# Side chains at the interface of a minibinder and thyrotropin subunit beta

The target is human thyrotropin subunit beta: FCIPTEYTMHIERRECAYCLTINTTICAGYCMTRDINGKLFLPKYALSQDVCTYRDFIYRTVEIPGCPLHVAPYFSYPVALSCKCGKCNTDYSDCIHEAIKTNYCTKPQKSY

The starting minibinder is: SREEKIKKAEKKLEELNKFGFYFKDGHIYVRINEEFEKFSPEEQASLFMIFIIFINLYKQLKR

All structures and effects on binding described here are computed predictions, not measurements.

## Helix 3 and the paired strand

Round 1 takes the starting design as the reference, the best design so far. Following I50D in helix 3, predicted binding is essentially unaltered. The isoleucine rests against target I96, whereas the aspartate meets target A99. New polar contacts from binder R2 and K5 may offset the lost hydrophobic packing. The reference keeps I50.

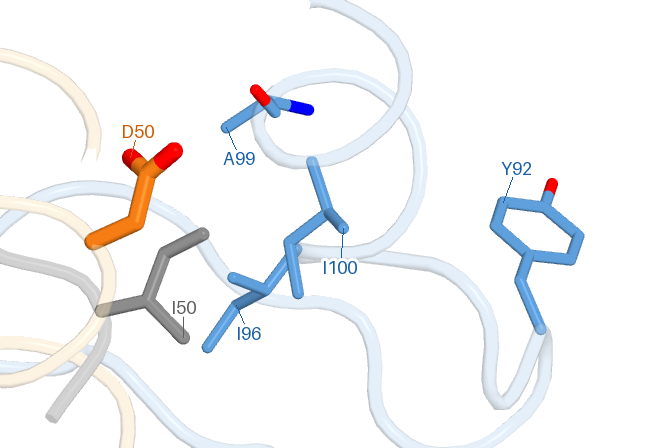
I50D, with the old side chain in gray, the new one in orange, and target Y92, I96, A99 and I100 in blue. These views use one predicted model apiece and draw its polar contacts as dashes; the discussion ignores those that don't recur across predictions.

In round 2, with V30L in place, the modelled binder appears to match the reference. Either residue in strand 2 forms backbone hydrogen bonds with target H10 and E12 and lies against target I11 and F75. The extra carbon seems to add little to this pairing, and V30 stays.

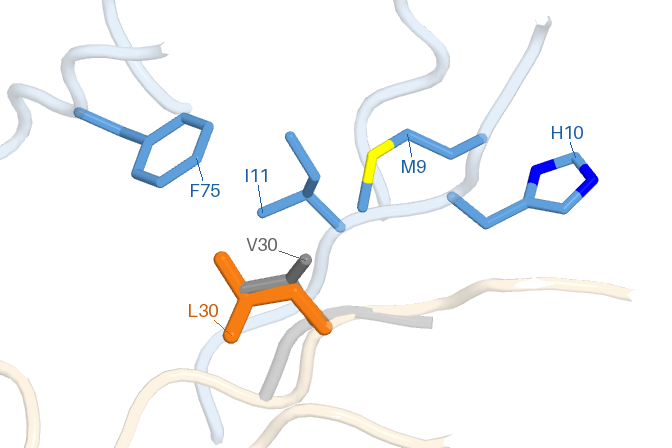
V30L beside target M9, H10, I11 and F75.

Under E42K, in round 3, predicted binding is about the same. Glutamate and lysine both lean on target Y59 from helix 3, suggesting that charge matters little here. The edit is set aside.

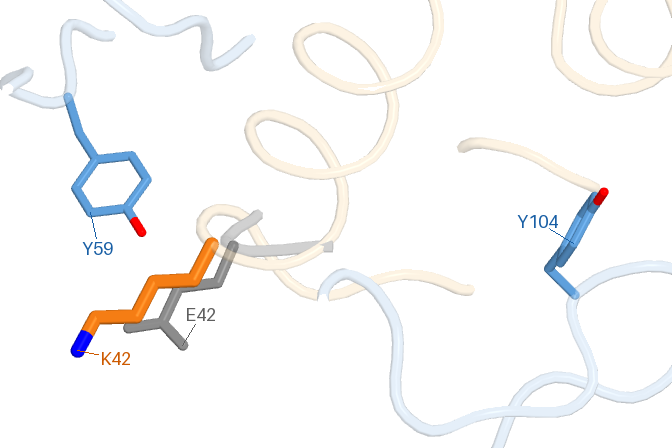
E42K with target Y59 and Y104.

In round 4, N56V does not appreciably alter computed binding. The asparagine in helix 3 hydrogen-bonds to the backbone of target C27 and C52. Valine cannot do this and sits against target A28 instead. The whole binder also shifts, so the tie may reflect compensation elsewhere. N56 stays.

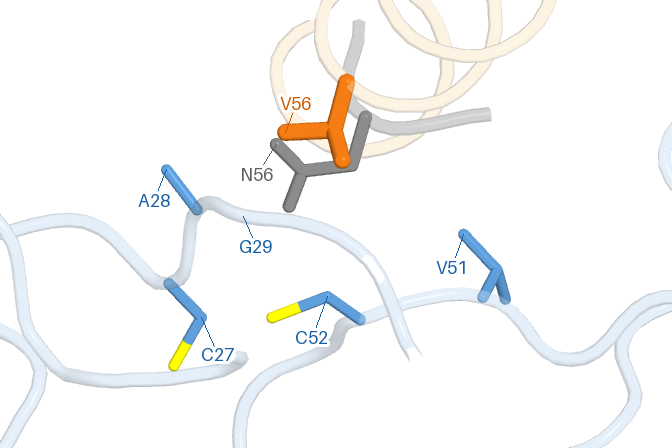
N56V near target C27, A28, G29 and C52.

With I52L in place in round 5, predicted binding is about the same as for the reference. Leucine preserves this helix 3 position's packing against target I26 and Y54 and adds P78. The binder shifts and trades other contacts for no net benefit, so I52 is retained.

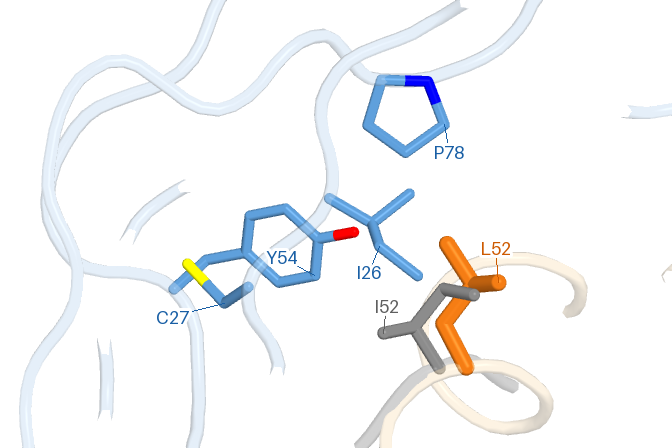
I52L among target I26, C27, Y54 and P78.

Following L61H in round 6, modelled binding is largely unaltered. Near the end of helix 3, leucine only grazes target Q49, while histidine packs against it and forms a hydrogen bond. Losses elsewhere, including the bond from binder Q60 to the backbone of target C31, may cancel this gain. The reference is unchanged.

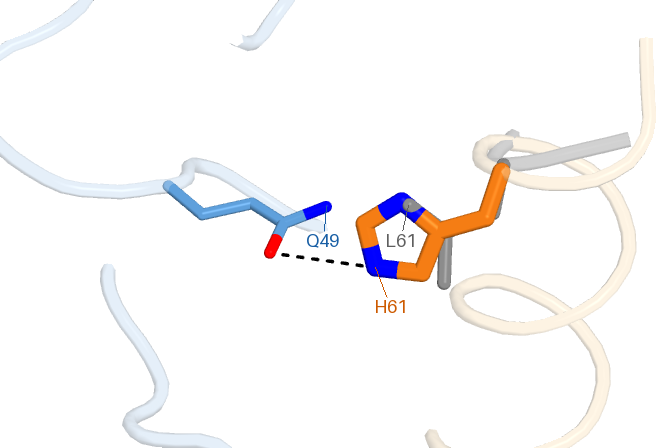
L61H next to target Q49.

## Helices 2 and 3

In round 7, with E37D in place, the binder is predicted to slightly outbind the reference. Glutamate in helix 2 lies along target R13 and forms a salt bridge with it. Aspartate, one carbon shorter, keeps only the salt bridge and perhaps gives up less flexibility in making it. E37D enters the reference.

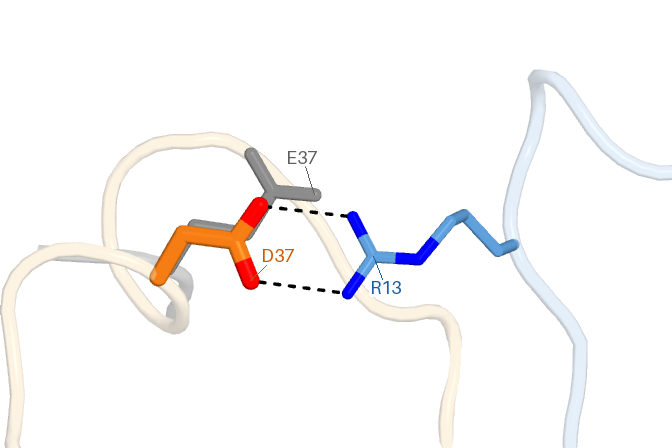
E37D and target R13.

Round 8 repeats E42K on the new reference, and under this edit expected binding is essentially unaffected. This time the lysine leaves target Y59 for Y104, making both a packing contact and a backbone hydrogen bond, while binder I32 loses touch with target I11. Neither arrangement seems preferred, and E42 remains.

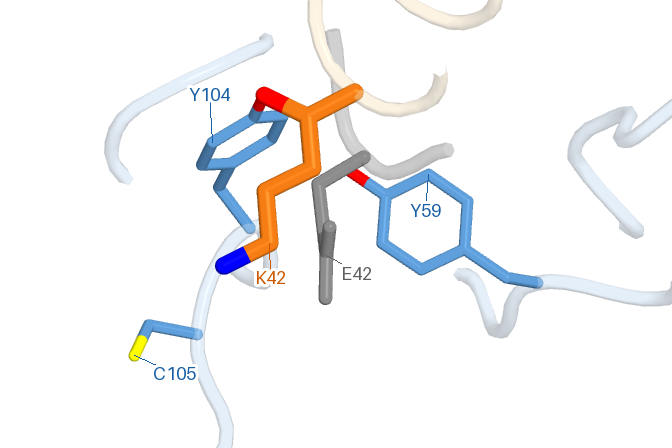
E42K with target Y59, Y104 and C105.

In round 9, F48L/F54K/N56Q in helix 3 boosts predicted binding. Leucine at 48 keeps target M9 and P78, gives up I26, and gains the rings of F75 and Y77. At 54, a phenylalanine that by now only brushes target C95 becomes a lysine with no lasting partner.

The longer amide at 56 exchanges hydrogen bonds to the backbone of target C27 and C52 for bonding to G29 and packing against A28. Binder S46 also gains a hydrogen bond to target Y59. The helix may be better seated, but no single edit can take the credit. All three carry forward.

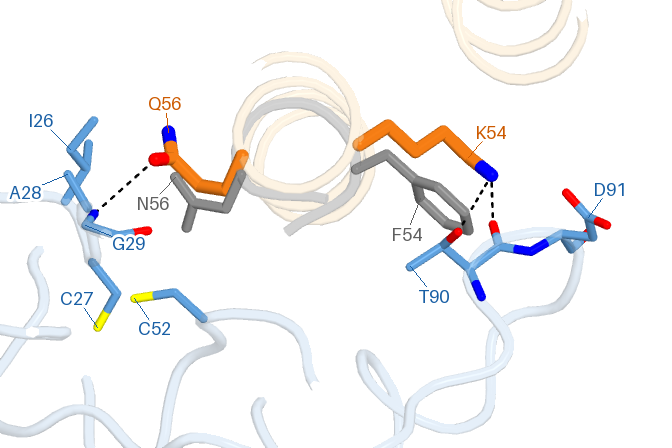
N56Q and F54K with target C27, A28, G29, C52, T90 and D91.

With K54E in place in round 10, computed binding is about the same as for the reference. Glutamate reaches target T90 where lysine has no steady contact, but binder R31 loses its salt bridge to target E12. The sign of the charge at 54 seems unimportant, and K54 stays.

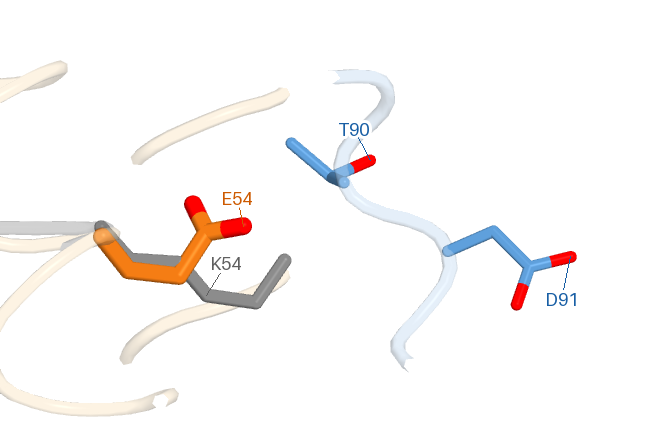
K54E near target T90 and D91.

Following F36I in round 11, predicted binding is reduced. The phenylalanine in helix 2 packs against target F75, which isoleucine hardly reaches. Binder I50 also loses contact with target I96. The smaller, branched side chain probably covers the target's ring less well, so the reference keeps F36.

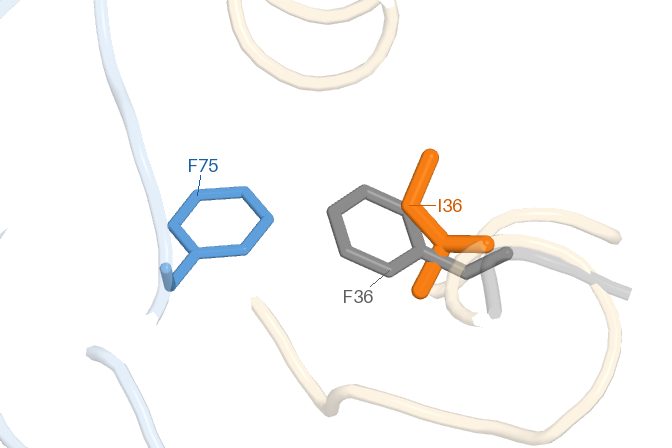
F36I beside target F75.

In round 12, with F36L/S46K/I53T in place, the modelled binder appears to match the reference. Leucine at 36 also makes only glancing contact with target F75. In helix 3, position 46 trades its hydrogen bond to target Y59 for packing against target I100. Threonine at 53 swaps target Y54 for I96 and adds a hydrogen bond to target T53.

These gains might offset a loss at 36, or leucine might be better tolerated than isoleucine. The combination cannot tell us which, and none of its edits is kept.

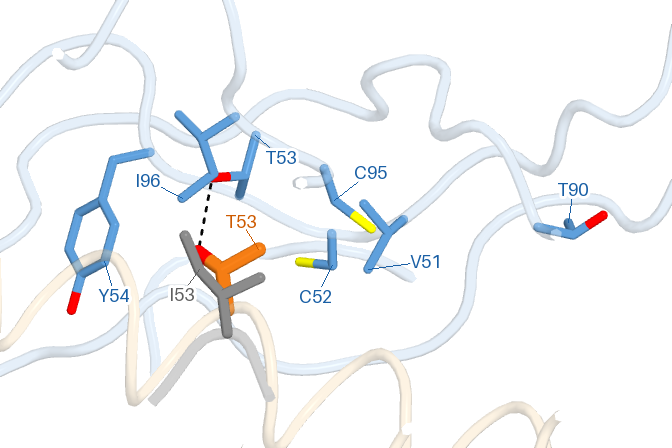
I53T among target V51, T53, Y54 and I96.

## Strand 2 and its neighbouring helices

Under V30Y/S46Y/I53T, in round 13, predicted binding is far worse. The binder can no longer be placed reliably, leaving no new contacts to interpret. In the reference, V30 sits against target I11 and F75, S46 bonds to target Y59, and I53 meets target V51, T53 and Y54. Since I53T is tolerated in round 12, crowding by one or both tyrosines is a plausible cause. The edits are dropped.

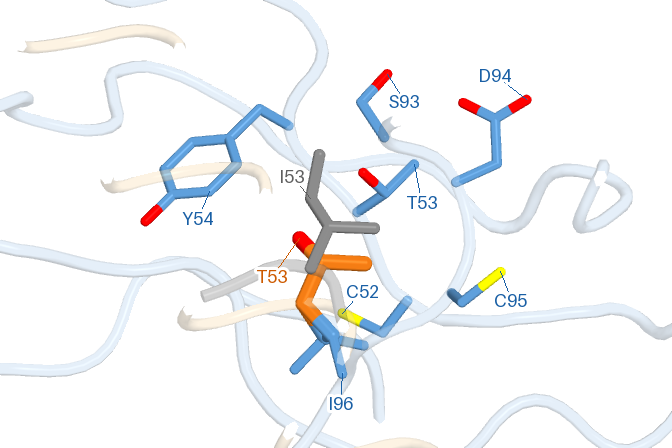
I53T with target C52, T53, Y54, C95 and I96.

In round 14, K54Q boosts computed binding. Where lysine finds no regular partner, glutamine hydrogen-bonds to the backbone of target S93 and rests against target I96. Binder K12 also gains a salt bridge with target D94. A neutral amide may suit this partly hydrophobic spot because it is easier to remove from water than either lysine or glutamate. K54Q joins the reference.

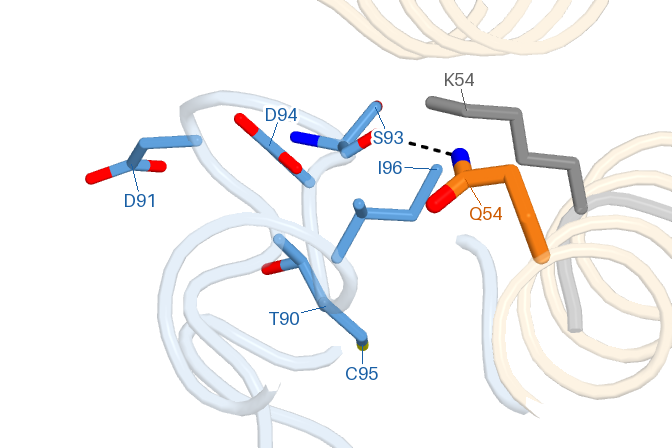
K54Q near target S93, D94, C95 and I96.

With I28S/R31Y/F36V in place in round 15, predicted binding is far weaker than for the reference, and no dependable bound structure emerges. The edits remove the isoleucine that covers target Y7 and M9, the arginine that pairs with target E12, and the ring that meets target F75. Weakening strand 2 and helix 2 together probably costs too much, though each edit's share is unknown. The reference stands.

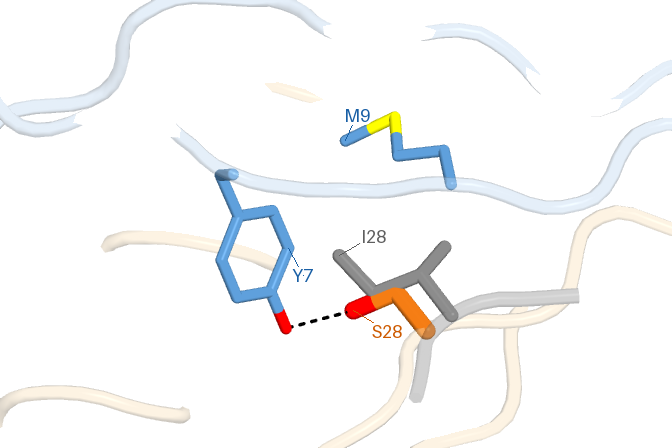
I28S beside target Y7 and M9.

Following L48T in round 16, modelled binding is reduced. Threonine still touches target M9 and P78 from helix 3, but loses leucine's contacts with target F75 and Y77. A short, polar side chain likely underfills this hydrophobic patch, and L48 is retained.

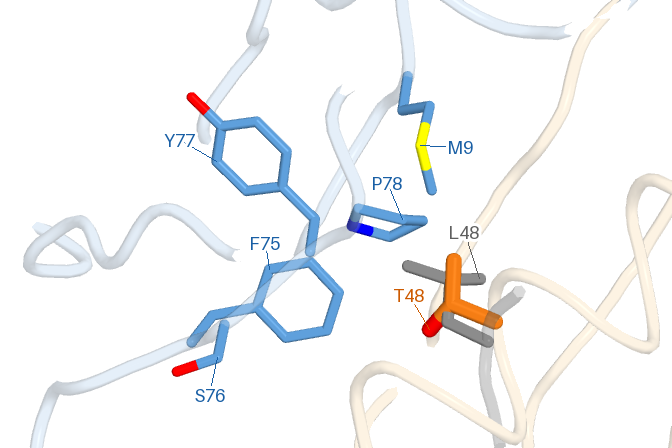
L48T among target M9, F75, Y77 and P78.

## The whole interface

The best design of the series comes from round 14 and differs from the start by E37D/F48L/F54Q/N56Q. It is predicted to bind far better than the starting design, although its interface is modelled with only moderate confidence.

Its sequence is: SREEKIKKAEKKLEELNKFGFYFKDGHIYVRINEEFDKFSPEEQASLLMIFIIQIQLYKQLKR

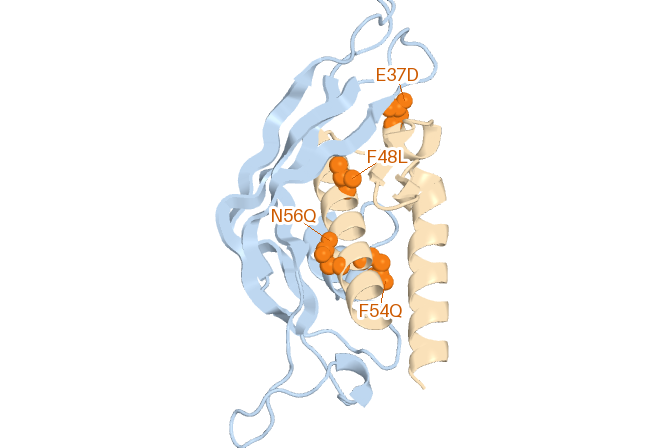
The final complex, with the target in pale blue, the binder in pale orange, and side chains that differ from the start as orange spheres.

The predictions favor a binder strand that pairs with the backbone of target H10 and E12. It carries hydrophobic I28, valine or leucine at 30, and R31 opposite target E12, though I28 and R31 are never edited alone. In helix 2, the preference is for phenylalanine at 36 against target F75 and, slightly, for aspartate over glutamate at 37 beside target R13.

Along helix 3, the favored design places leucine at 48 among target M9, F75, Y77 and P78, with hydrophobic M49, I52 and I53 around target Y54. Glutamines at 54 and 56 reach the target's backbone, with direct evidence of a predicted gain only at 54. Binder positions 42, 50 and 61 accept the replacements tried without benefit.

The predictions argue against a small polar residue at 48 and against isoleucine at 36. They most strongly disfavor the combination that puts tyrosines at 30 and 46, and the one that strips contacts from strand 2 and helix 2 at once.